# Side-chain recognition between a minibinder and a nitroreductase

The target was a nitroreductase from Actinomycetes, possibly a single domain of it, and the binder was a three-helix miniprotein of 66 residues. All structures and outcomes described here were computed, and none was measured.

Target sequence: MTGSQEAARRRARTRLLQKYLINPPSKLLTTLGLLRGHIILETTGRRSGKRRRTVLGAQRAGSVLWVVAEQGRHAGYVRNLISQPRVRVRVDGRWHDARATVLDQDDVDARLASFEDQKHVAMVRRFGTSLLTVSIELDGH

Starting design: SVLEIFQEGIDDYKENGSFEVDEDEFEVLAAYFRPFLKKYFPEIKDEEDFEELTAYIFYFLVLAAA

The predicted pose of the binder on its target:
């Protein structure tokens, strides 16, 4: 790829970002409507020790948040929570301390069928190559 | 830079199905989005709500670009 082609690609991506930012009431409200069924997970980086944040689709069932990692242990957040299972999660507008556990023996198909957000499930099934269940147990709710 | 953080996020998403930002990168994103959020959401007064919105905007912009 030439430098001119790379610059054109960057300009196109910049214009896409600006389009979403220039129309914020309509686009942002649509985006925030999609935030239902998502959480922010904060893990400890296994090499750096720095806090790391990622947005994940999750299904809440009582004190448990169910997550299915699309690429399993290839995902950075999965490797981090294996190293340090004590995590923080923001759900329903609040931060919680929590414990994250990988469940290798979970029935992933049954797990995904339990999700209310079937658009998220469709994305997971379409793009996932190594599906792995992660349970996140919230402290004191 | 913000563009480097976005490009890394896109690359990580394509490779691993997820992407994370560390606390230093998040400060860069928060500074980048702050003028926009202050202009269009002046009612946001809680820094945690501002950070939450920053995280979700970044996440969905990466998904849209990937």
């Amino acid at each position: 790829m030439t430098g001119s082609q790379e610059a054109a690609r960057r300009r196109a991506r910049t214009r896409l970002l600006q389009k979403y930012l220039i129309n914020p009431p309509s686009k942002l409200l649509t985006t925030l409507g999609l935030l239902r069924g998502h959480i922010i997970l904060e893990t400890t980086g296994r090499r750096s020790g720095k806090r790391r944040r990622t947005v994940l689709g999750a299904q809440r069932a009582g004190s448990v948040l169910w997550v299915v990692a699309e690429q399993g242990r290839h995902a950075g957040y999965v490797r981090n929570l294996i190293s340090q299972p004590r995590v923080r999660v923001r759900v329903d507008g609040r931060w919680h301390d929590a414990r994250a556990t990988v469940l290798d023996q979970d029935d992933v198909d049954a797990r995904l069928a339990s999700f209310e957000d079937q658009k998220h499930v469709a994305m997971v099934r379409r793009f996932g190559t190594s599906l792995l269940t992660v349970s996140i147990e919230l402290d004191g709710h | 830079s913000v563009l480097e953080i976005f490009q890394e996020g896109i690359d990580d998403y394509k490779e691993n199905g997820s992407f994370e930002v560390d606390e230093d990168e998040f400060e860069v994103l928060a500074a980048y989005f702050r003028p926009f959020l202050k202009k269009y959401f002046p009612e946001i007064k809680d820094e945690e709500d501002f950070e939450e919105l920053t995280a979700y905007i970044f996440y969905f912009l990466v998904l849209a670009a990937a």

The starting design covered a surface that was part basic and part hydrophobic. Its first loop and the beginning of helix 2 ran along the target strand from Lys50 to Thr54, making backbone hydrogen bonds and salt bridges. On helix 3, Glu48, Asp49 and Glu52 paired with target Arg90, and Glu51 with target Arg53. Further along, Tyr56 and Tyr59 lay against target His38 and Val55. Nonpolar side chains from all three helices met the target's helical region between Leu17 and Leu35.

Each candidate was made from the current lead, initially the starting design, and compared with it.

## 1. Positions 23 and 48

With p.Glu23Pro and p.Glu48Ser, predicted binding was greatly reduced. Glu23 had held target Arg51 through backbone hydrogen bonding and a salt bridge, whereas proline, which lacks an amide hydrogen, merely rested against it. Ser48 hardly reached target Arg90, the former partner of Glu48. Either loss could have contributed.

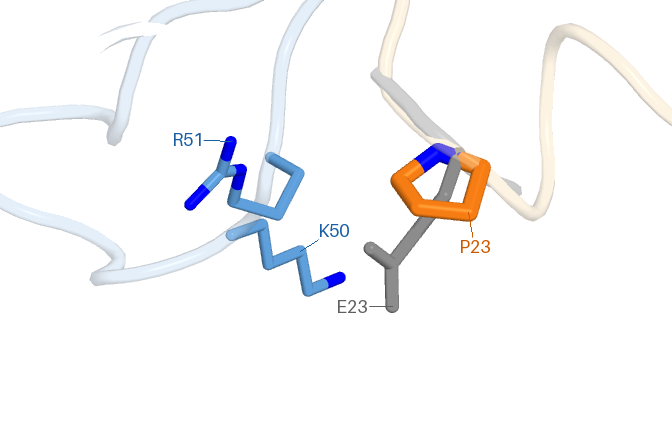
The p.Glu23Pro site, with the old side chain in gray, the new one in orange, and target Lys50 and Arg51 in blue. These views use one predicted model apiece and draw its polar contacts as dashes; the text goes by what most predictions agree on, which may be fewer bonds.

## 2. Positions 19 and 20

The candidate carrying p.Phe19Trp and p.Glu20Ile came out far behind in the prediction and could not be placed reliably. Phe19 had bonded to target Thr54 through its backbone, while Glu20 had paired with target Arg52 and bonded to the backbone of target Tyr77. Isoleucine could supply neither side-chain bond, and tryptophan may have crowded the loop.

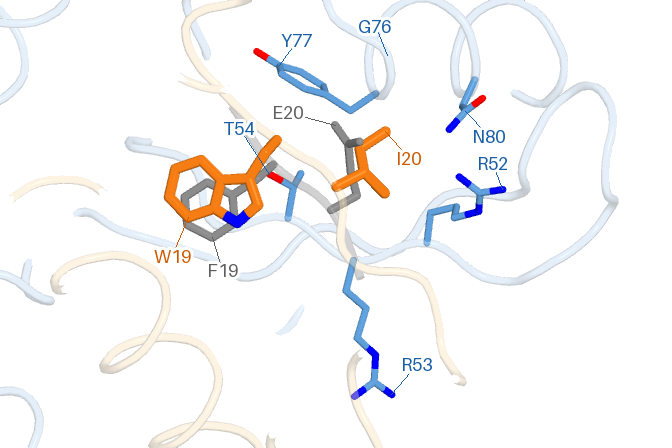
The p.Glu20Ile and p.Phe19Trp sites beside target Arg52, Thr54, Gly76 and Tyr77.

## 3. Positions 7, 19, 24 and 64

Together, p.Gln7Leu, p.Phe19Pro, p.Asp24Glu and p.Ala64Leu gave a much poorer predicted binder. Leu7 lay on target Leu17, giving up the glutamine's hydrogen bond to target Arg13, and Glu24 lost the aspartate's salt bridge to target Lys50. Pro19 kept the backbone bond to target Thr54, and Leu64 stayed on target Tyr20. New nonpolar contacts from helix 1 apparently did not offset the polar losses.

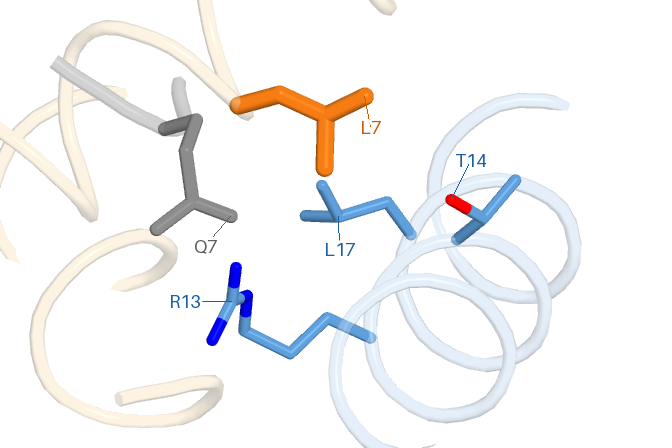
The p.Gln7Leu site with target Arg13, Thr14 and Leu17.

## 4. Positions 16 and 20

The replacements p.Asn16Glu and p.Glu20Ser were predicted to improve binding. Asn16 had rested on target His74; Glu16 lay against target Ala75 and hydrogen-bonded to the backbone of target Gly76. Ser20 gave up the salt bridge to target Arg52 but stayed against it and bonded to target Thr54, which lost its bond to the binder's Phe19 backbone. The two residues may have divided the old work of Glu20 more favorably. This candidate became the current lead.

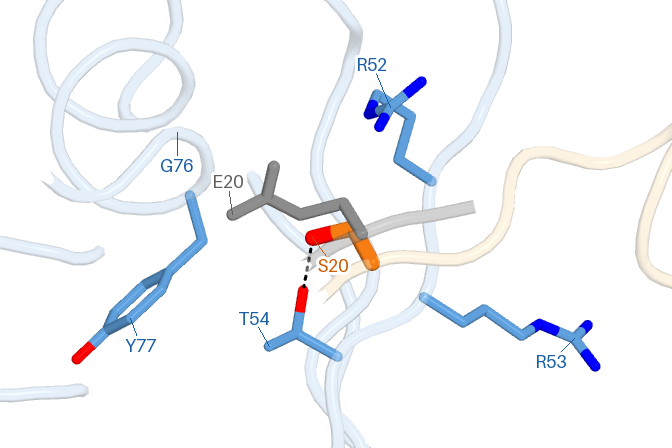
The p.Glu20Ser site among target Arg52, Thr54, Gly76 and Tyr77.

## 5. Positions 6, 23, 36 and 49

A candidate with p.Phe6Met, p.Glu23Ala, p.Phe36Leu and p.Asp49Asn came out behind in the prediction. Met6 preserved the contact with target Leu17, and Leu36 reached target Leu21, where the lead's Phe36 had no stable contact. However, Ala23 lost the backbone pairing with target Arg51, and Asn49 reduced a salt bridge with target Arg90 to a hydrogen bond. These polar changes were the likelier cost.

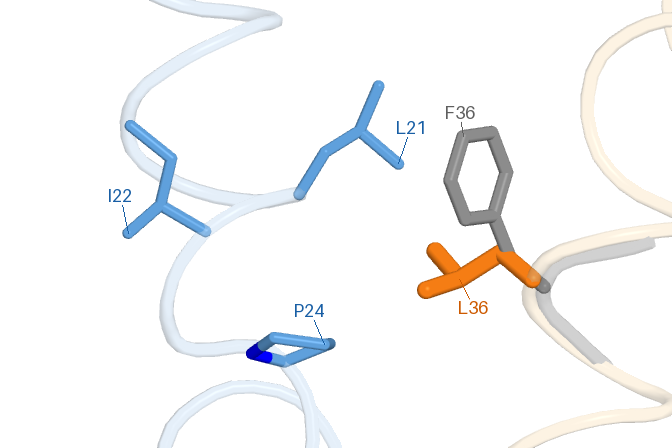
The p.Phe36Leu site near target Leu21, Ile22 and Pro24.

## 6. Positions 21 and 33

Predicted binding fell sharply with p.Val21Leu and p.Phe33Tyr. Both positions kept their partners, the loop backbone bonding to target Arg53 and the ring lying on target Leu21. Nearby, though, the binder's Glu23 lost its hydrogen bonds to target Arg51. Valine favors extended backbones, so its removal may have unsettled the strand pairing, although the added hydroxyl could not be excluded.

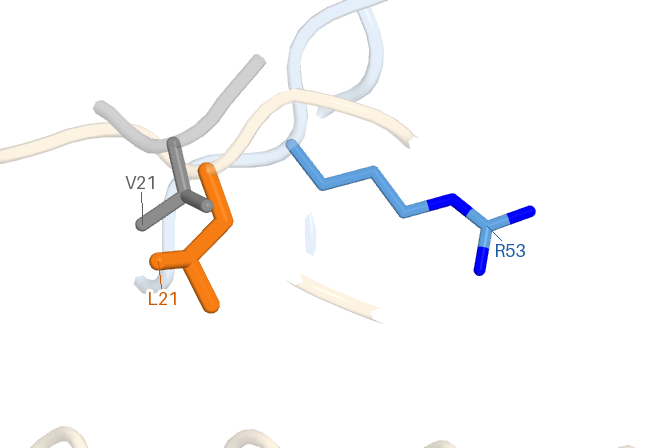
The p.Val21Leu site next to target Arg53.

## 7. Positions 16, 19, 20 and 59

The combination of p.Glu16Gln, p.Phe19Tyr, p.Ser20Ile and p.Tyr59Arg was predicted to impair binding severely, and no dependable pose emerged. It altered both loop residues that had bonded to target Gly76 and Thr54, along with the lightly engaged Phe19. It also put a positive charge where Tyr59 had covered target His38 and Val55, plausibly a poor match for an already basic surface.

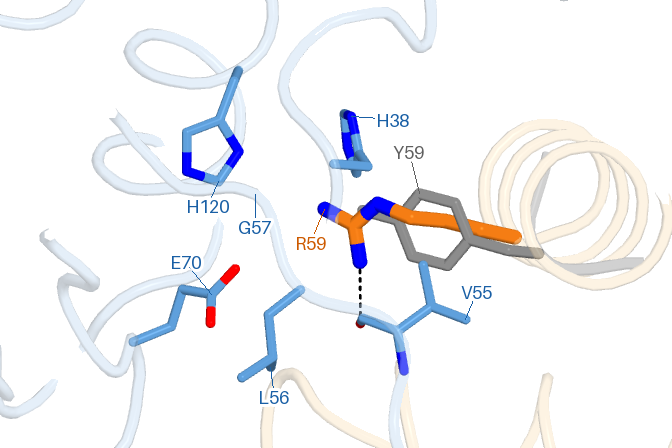
The p.Tyr59Arg site with target His38, Val55, Leu56 and Glu70.

## 8. Positions 23 and 26

Introducing p.Glu23Phe and p.Phe26Tyr produced a poorer predicted binder. Phe23 only grazed target Arg51, without the glutamate's hydrogen bonds, and the binder's Asp22 and Asp24 both let go of target Lys50. Tyr26 lost a marginal contact with target Arg53. As with proline and alanine, replacing Glu23 seemed to loosen the hold on this strand.

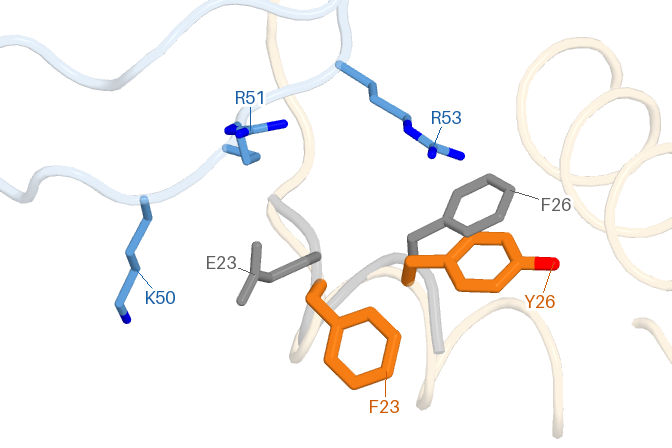
The p.Glu23Phe and p.Phe26Tyr sites beside target Lys50, Arg51 and Arg53.

## 9. Positions 40 and 52

With p.Tyr40Glu and p.Glu52Leu, the candidate fell far behind in the prediction, its placement uncertain. Tyr40 had covered target Pro24, and Glu52 had lain on target Ile40 while pairing with target Arg90. The chemistry was probably mismatched at both sites, with a charge facing proline and a hydrocarbon facing arginine.

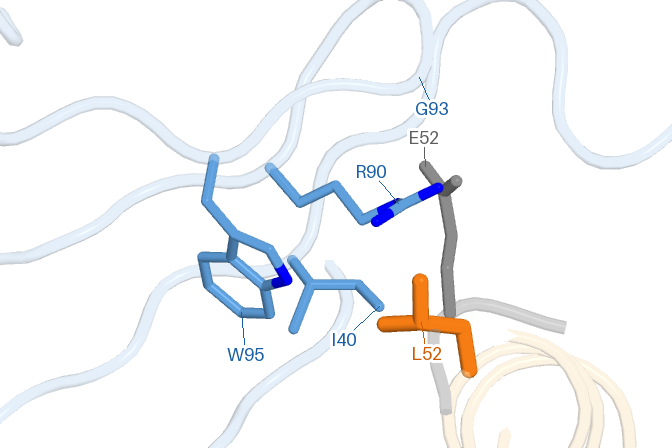
The p.Glu52Leu site with target Ile40, Arg90 and Trp95.

## 10. Positions 13 and 61

The candidate bearing p.Tyr13Gln and p.Leu61Met was a better predicted binder. Tyr13 had brushed target Met123, and Leu61 had lain on target Tyr20 and Leu21, yet neither new residue made a persistent contact. The binder's Glu23 regained its salt bridge to target Arg51, but local contacts did not explain the improvement. Both replacements were carried into the current lead.

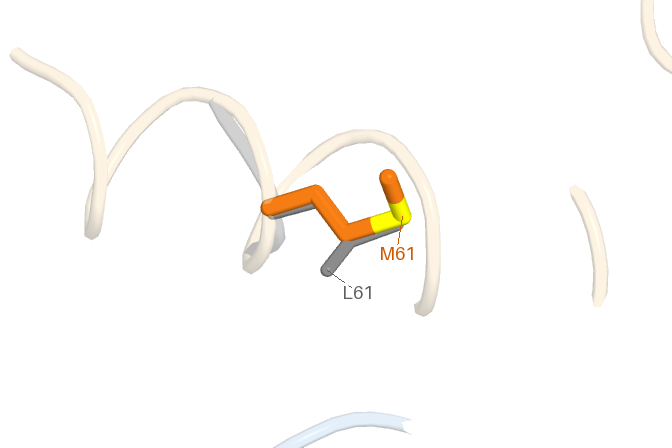
The p.Leu61Met site, with the old binder laid onto the new pose and no target residue close enough to be drawn.

## 11. Positions 7, 56, 60 and 64

Predicted binding was improved by p.Gln7Asn, p.Tyr56Phe, p.Phe60Ala and p.Ala64Met, and the pose shifted. Phe56 stayed on target His38, Ile40 and Val55 but gave up the tyrosine's backbone hydrogen bond and its contact with target Leu35. Ala60 sat against target Thr31 and Leu32, whereas Phe60 had met target Leu35.

Met64 reached target Tyr20, Lys27, Leu28 and Thr31, and Asn7 met target Arg13, both from positions that had lacked stable contacts in the lead. Less bulk at 60 and more reach at 64 may have seated helix 3 better, though no replacement was tested alone. All four entered the current lead.

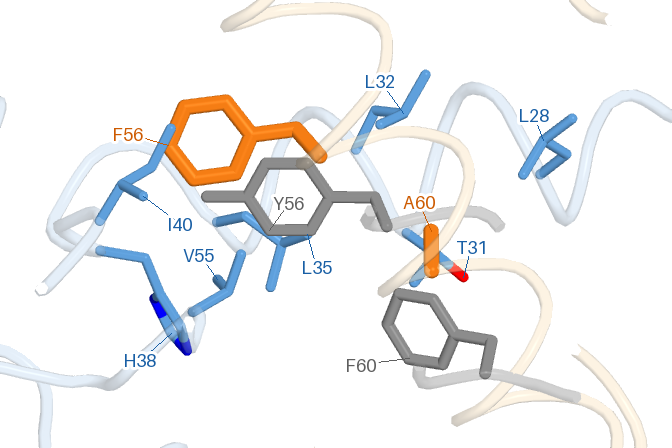
The p.Tyr56Phe and p.Phe60Ala sites against target Thr31, Leu32, Leu35, His38, Ile40 and Val55.

## 12. Positions 26 and 36

After p.Phe26Trp and p.Phe36Leu, predicted binding was essentially unchanged. Trp26 spread over target Arg51, Arg52 and Arg53, where phenylalanine had only skimmed the last. Leu36 lost target Pro24 and most of its contact with target Leu21. Gain and loss may have cancelled, and the current lead was retained.

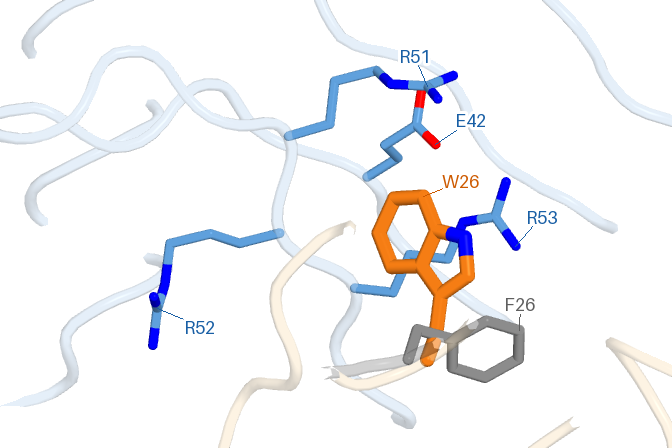
The p.Phe26Trp site beside target Arg51, Arg52 and Arg53.

## 13. Positions 7, 20, 55 and 57

The set p.Asn7Trp, p.Ser20Trp, p.Ala55Phe and p.Ile57Ser made a far poorer predicted binder. Trp7 remained on target Arg13, and Phe55 extended the alanine's faint contacts to lie on target Ile40, Arg53 and Thr54. But Trp20 lost the serine's bond to target Thr54, Ser57 largely withdrew from target Leu32, and the binder's Glu23 no longer hydrogen-bonded to target Arg51. Added bulk may have disturbed the strand pairing.

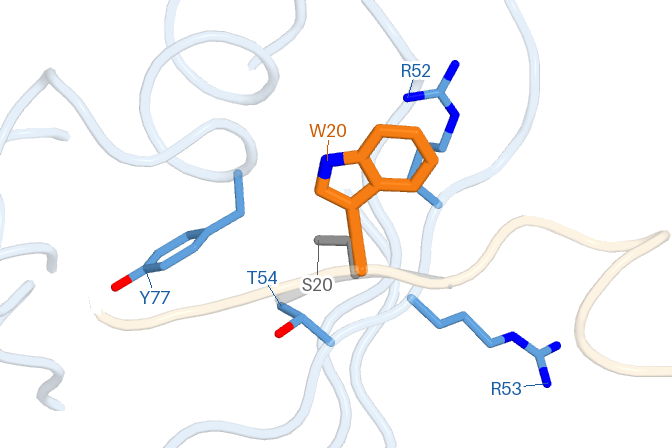
The p.Ser20Trp site with target Arg52, Thr54 and Tyr77.

## 14. Positions 33 and 52

Combining p.Phe33Ser with p.Glu52Leu was predicted to impair binding heavily and left no trustworthy pose. Serine removed the ring that had covered target Leu21, and leucine again removed a carboxylate from target Arg90. The recurrence pointed to Glu52, although its partner replacement could have been damaging on each occasion.

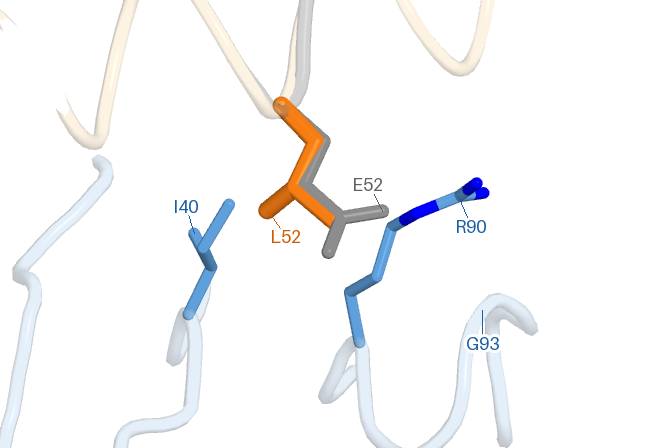
The p.Glu52Leu site near target Ile40 and Arg90, with the candidate laid onto the earlier pose.

## 15. Positions 23 and 59

The pair p.Glu23Tyr and p.Tyr59Trp came out far behind in the prediction, with no credible placement. Glu23, which had bonded to target Arg51, was again exchanged for an uncharged residue. Tyr59 had fitted against target Leu35, His38 and Val55, where an indole may have been too large.

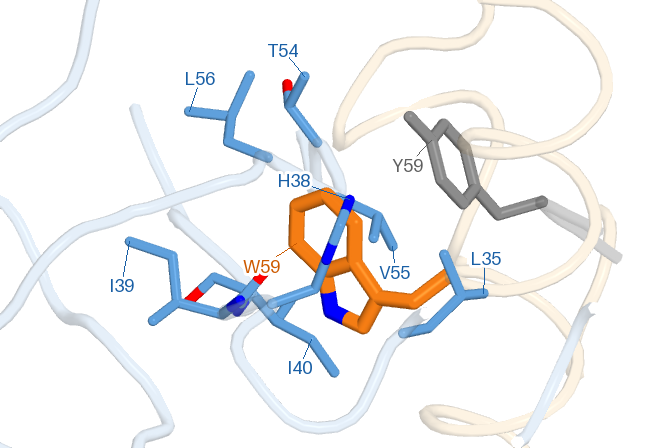
The p.Tyr59Trp site near target Leu35, His38 and Val55, with the candidate laid onto the earlier pose.

## 16. Positions 3, 10, 48 and 60

With p.Leu3Pro, p.Ile10Val, p.Glu48Asp and p.Ala60Glu, predicted binding was strongly reduced and the pose was unresolved. Leu3 had lain on target Thr14, and Ile10 had brushed target Arg13. Proline could have distorted helix 1, the shorter acid might have fallen short of target Arg90, and Glu60 brought a charge to the alanine's seat on target Thr31 and Leu32.

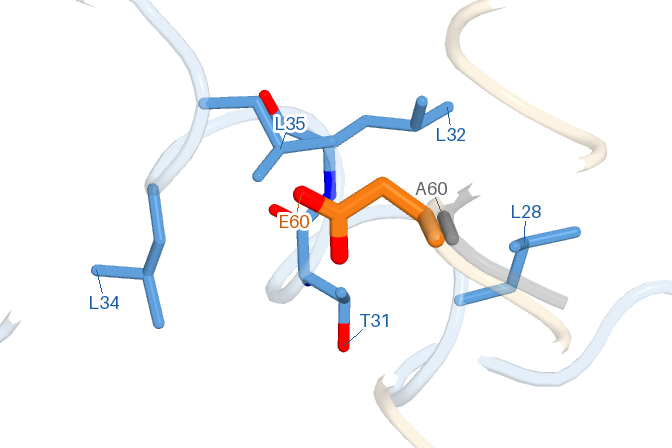
The p.Ala60Glu site near target Leu28, Thr31, Leu32 and Leu35, with the candidate laid onto the earlier pose.

## 17. Positions 7, 10, 48 and 51

A much poorer predicted binder, lacking a reliable pose, resulted from p.Asn7Gly, p.Ile10Leu, p.Glu48Arg and p.Glu51Asp. The first two altered side chains facing target Arg13. Arg48 reversed a charge that had paired with target Arg90, probably causing repulsion, and Asp51 shortened the partner of target Arg53.

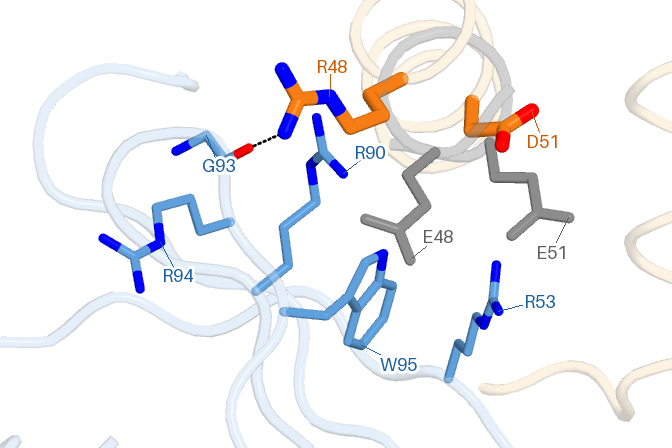
The p.Glu48Arg and p.Glu51Asp sites with target Arg53, Arg90 and Trp95.

## 18. Positions 7, 52, 56 and 64

The candidate with p.Asn7Leu, p.Glu52Asp, p.Phe56Tyr and p.Met64Leu came out behind in the prediction. Leu7 stayed on target Arg13, Asp52 kept the salt bridge to target Arg90, and Tyr56 recovered target Leu35 and the bond to the backbone of target His38. Leu64 no longer reached target Thr31. So small a loss did not clearly account for the result.

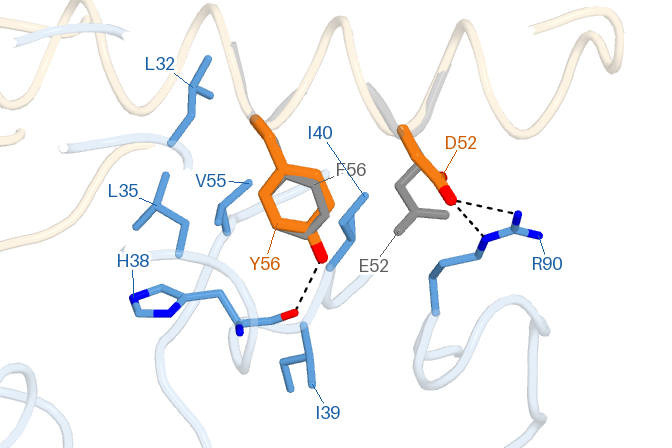
The p.Phe56Tyr and p.Glu52Asp sites against target Leu35, His38, Ile40, Val55 and Arg90.

## 19. Positions 15, 26, 48 and 59

Predicted binding dropped steeply with p.Glu15Ala, p.Phe26Leu, p.Glu48Met and p.Tyr59Phe, and the binder could not be positioned with confidence. Glu15 and Phe26 had only grazed target Gln71 and Arg53, respectively. Met48 removed a salt bridge to target Arg90, a plausible cause, while Phe59 lacked the hydroxyl of the ring that had lain on target Leu35, His38 and Val55.

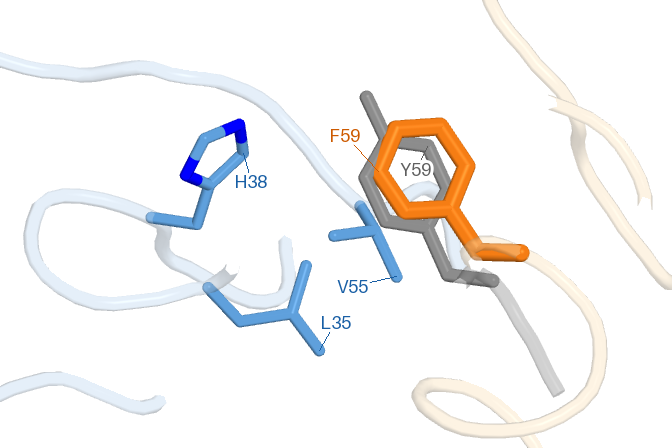
The p.Tyr59Phe site with target Leu35, His38 and Val55.

## What the predictions favored

The best design was candidate 11, a far better predicted binder than the start, with a confidently modelled interface. It carried p.Gln7Asn, p.Tyr13Gln, p.Asn16Glu, p.Glu20Ser, p.Tyr56Phe, p.Phe60Ala, p.Leu61Met and p.Ala64Met.

Final design: SVLEIFNEGIDDQKEEGSFSVDEDEFEVLAAYFRPFLKKYFPEIKDEEDFEELTAFIFYAMVLMAA

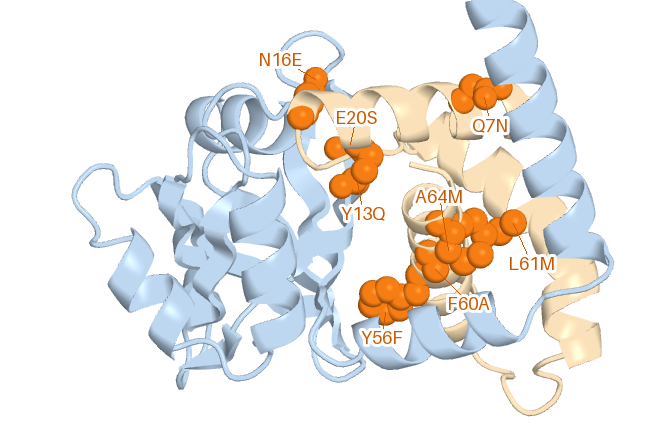
The final complex, with the target in pale blue, the binder in pale orange, and side chains that differ from the start as orange spheres.

Because replacements came in groups, the preferences at single positions remained inferences. Along the target strand from Lys50 to Thr54, the predictions favored backbone pairing through binder Val21 and Glu23, with Asp24 facing the lysine. They also favored a small hydroxyl side chain at binder position 20, together with Glu16 bonding to target Gly76. Target Arg90 was best served by binder Glu48, Asp49 and Glu52, and target Arg53 by Glu51.

On the hydrophobic side, the predictions favored binder Phe56 and Tyr59 over target His38 and Val55, and Phe33 and Tyr40 at target Leu21 and Pro24. They preferred nonpolar Ile57 and small Ala60 against target Leu32, with a long, flexible Met64 reaching from target Tyr20 to Thr31.

The changes to avoid, by these predictions, were replacing binder Glu23, Glu48 or Tyr59, putting bulky hydrophobic residues at position 20, removing acids that faced target Arg90, and introducing charges against the target's nonpolar patches.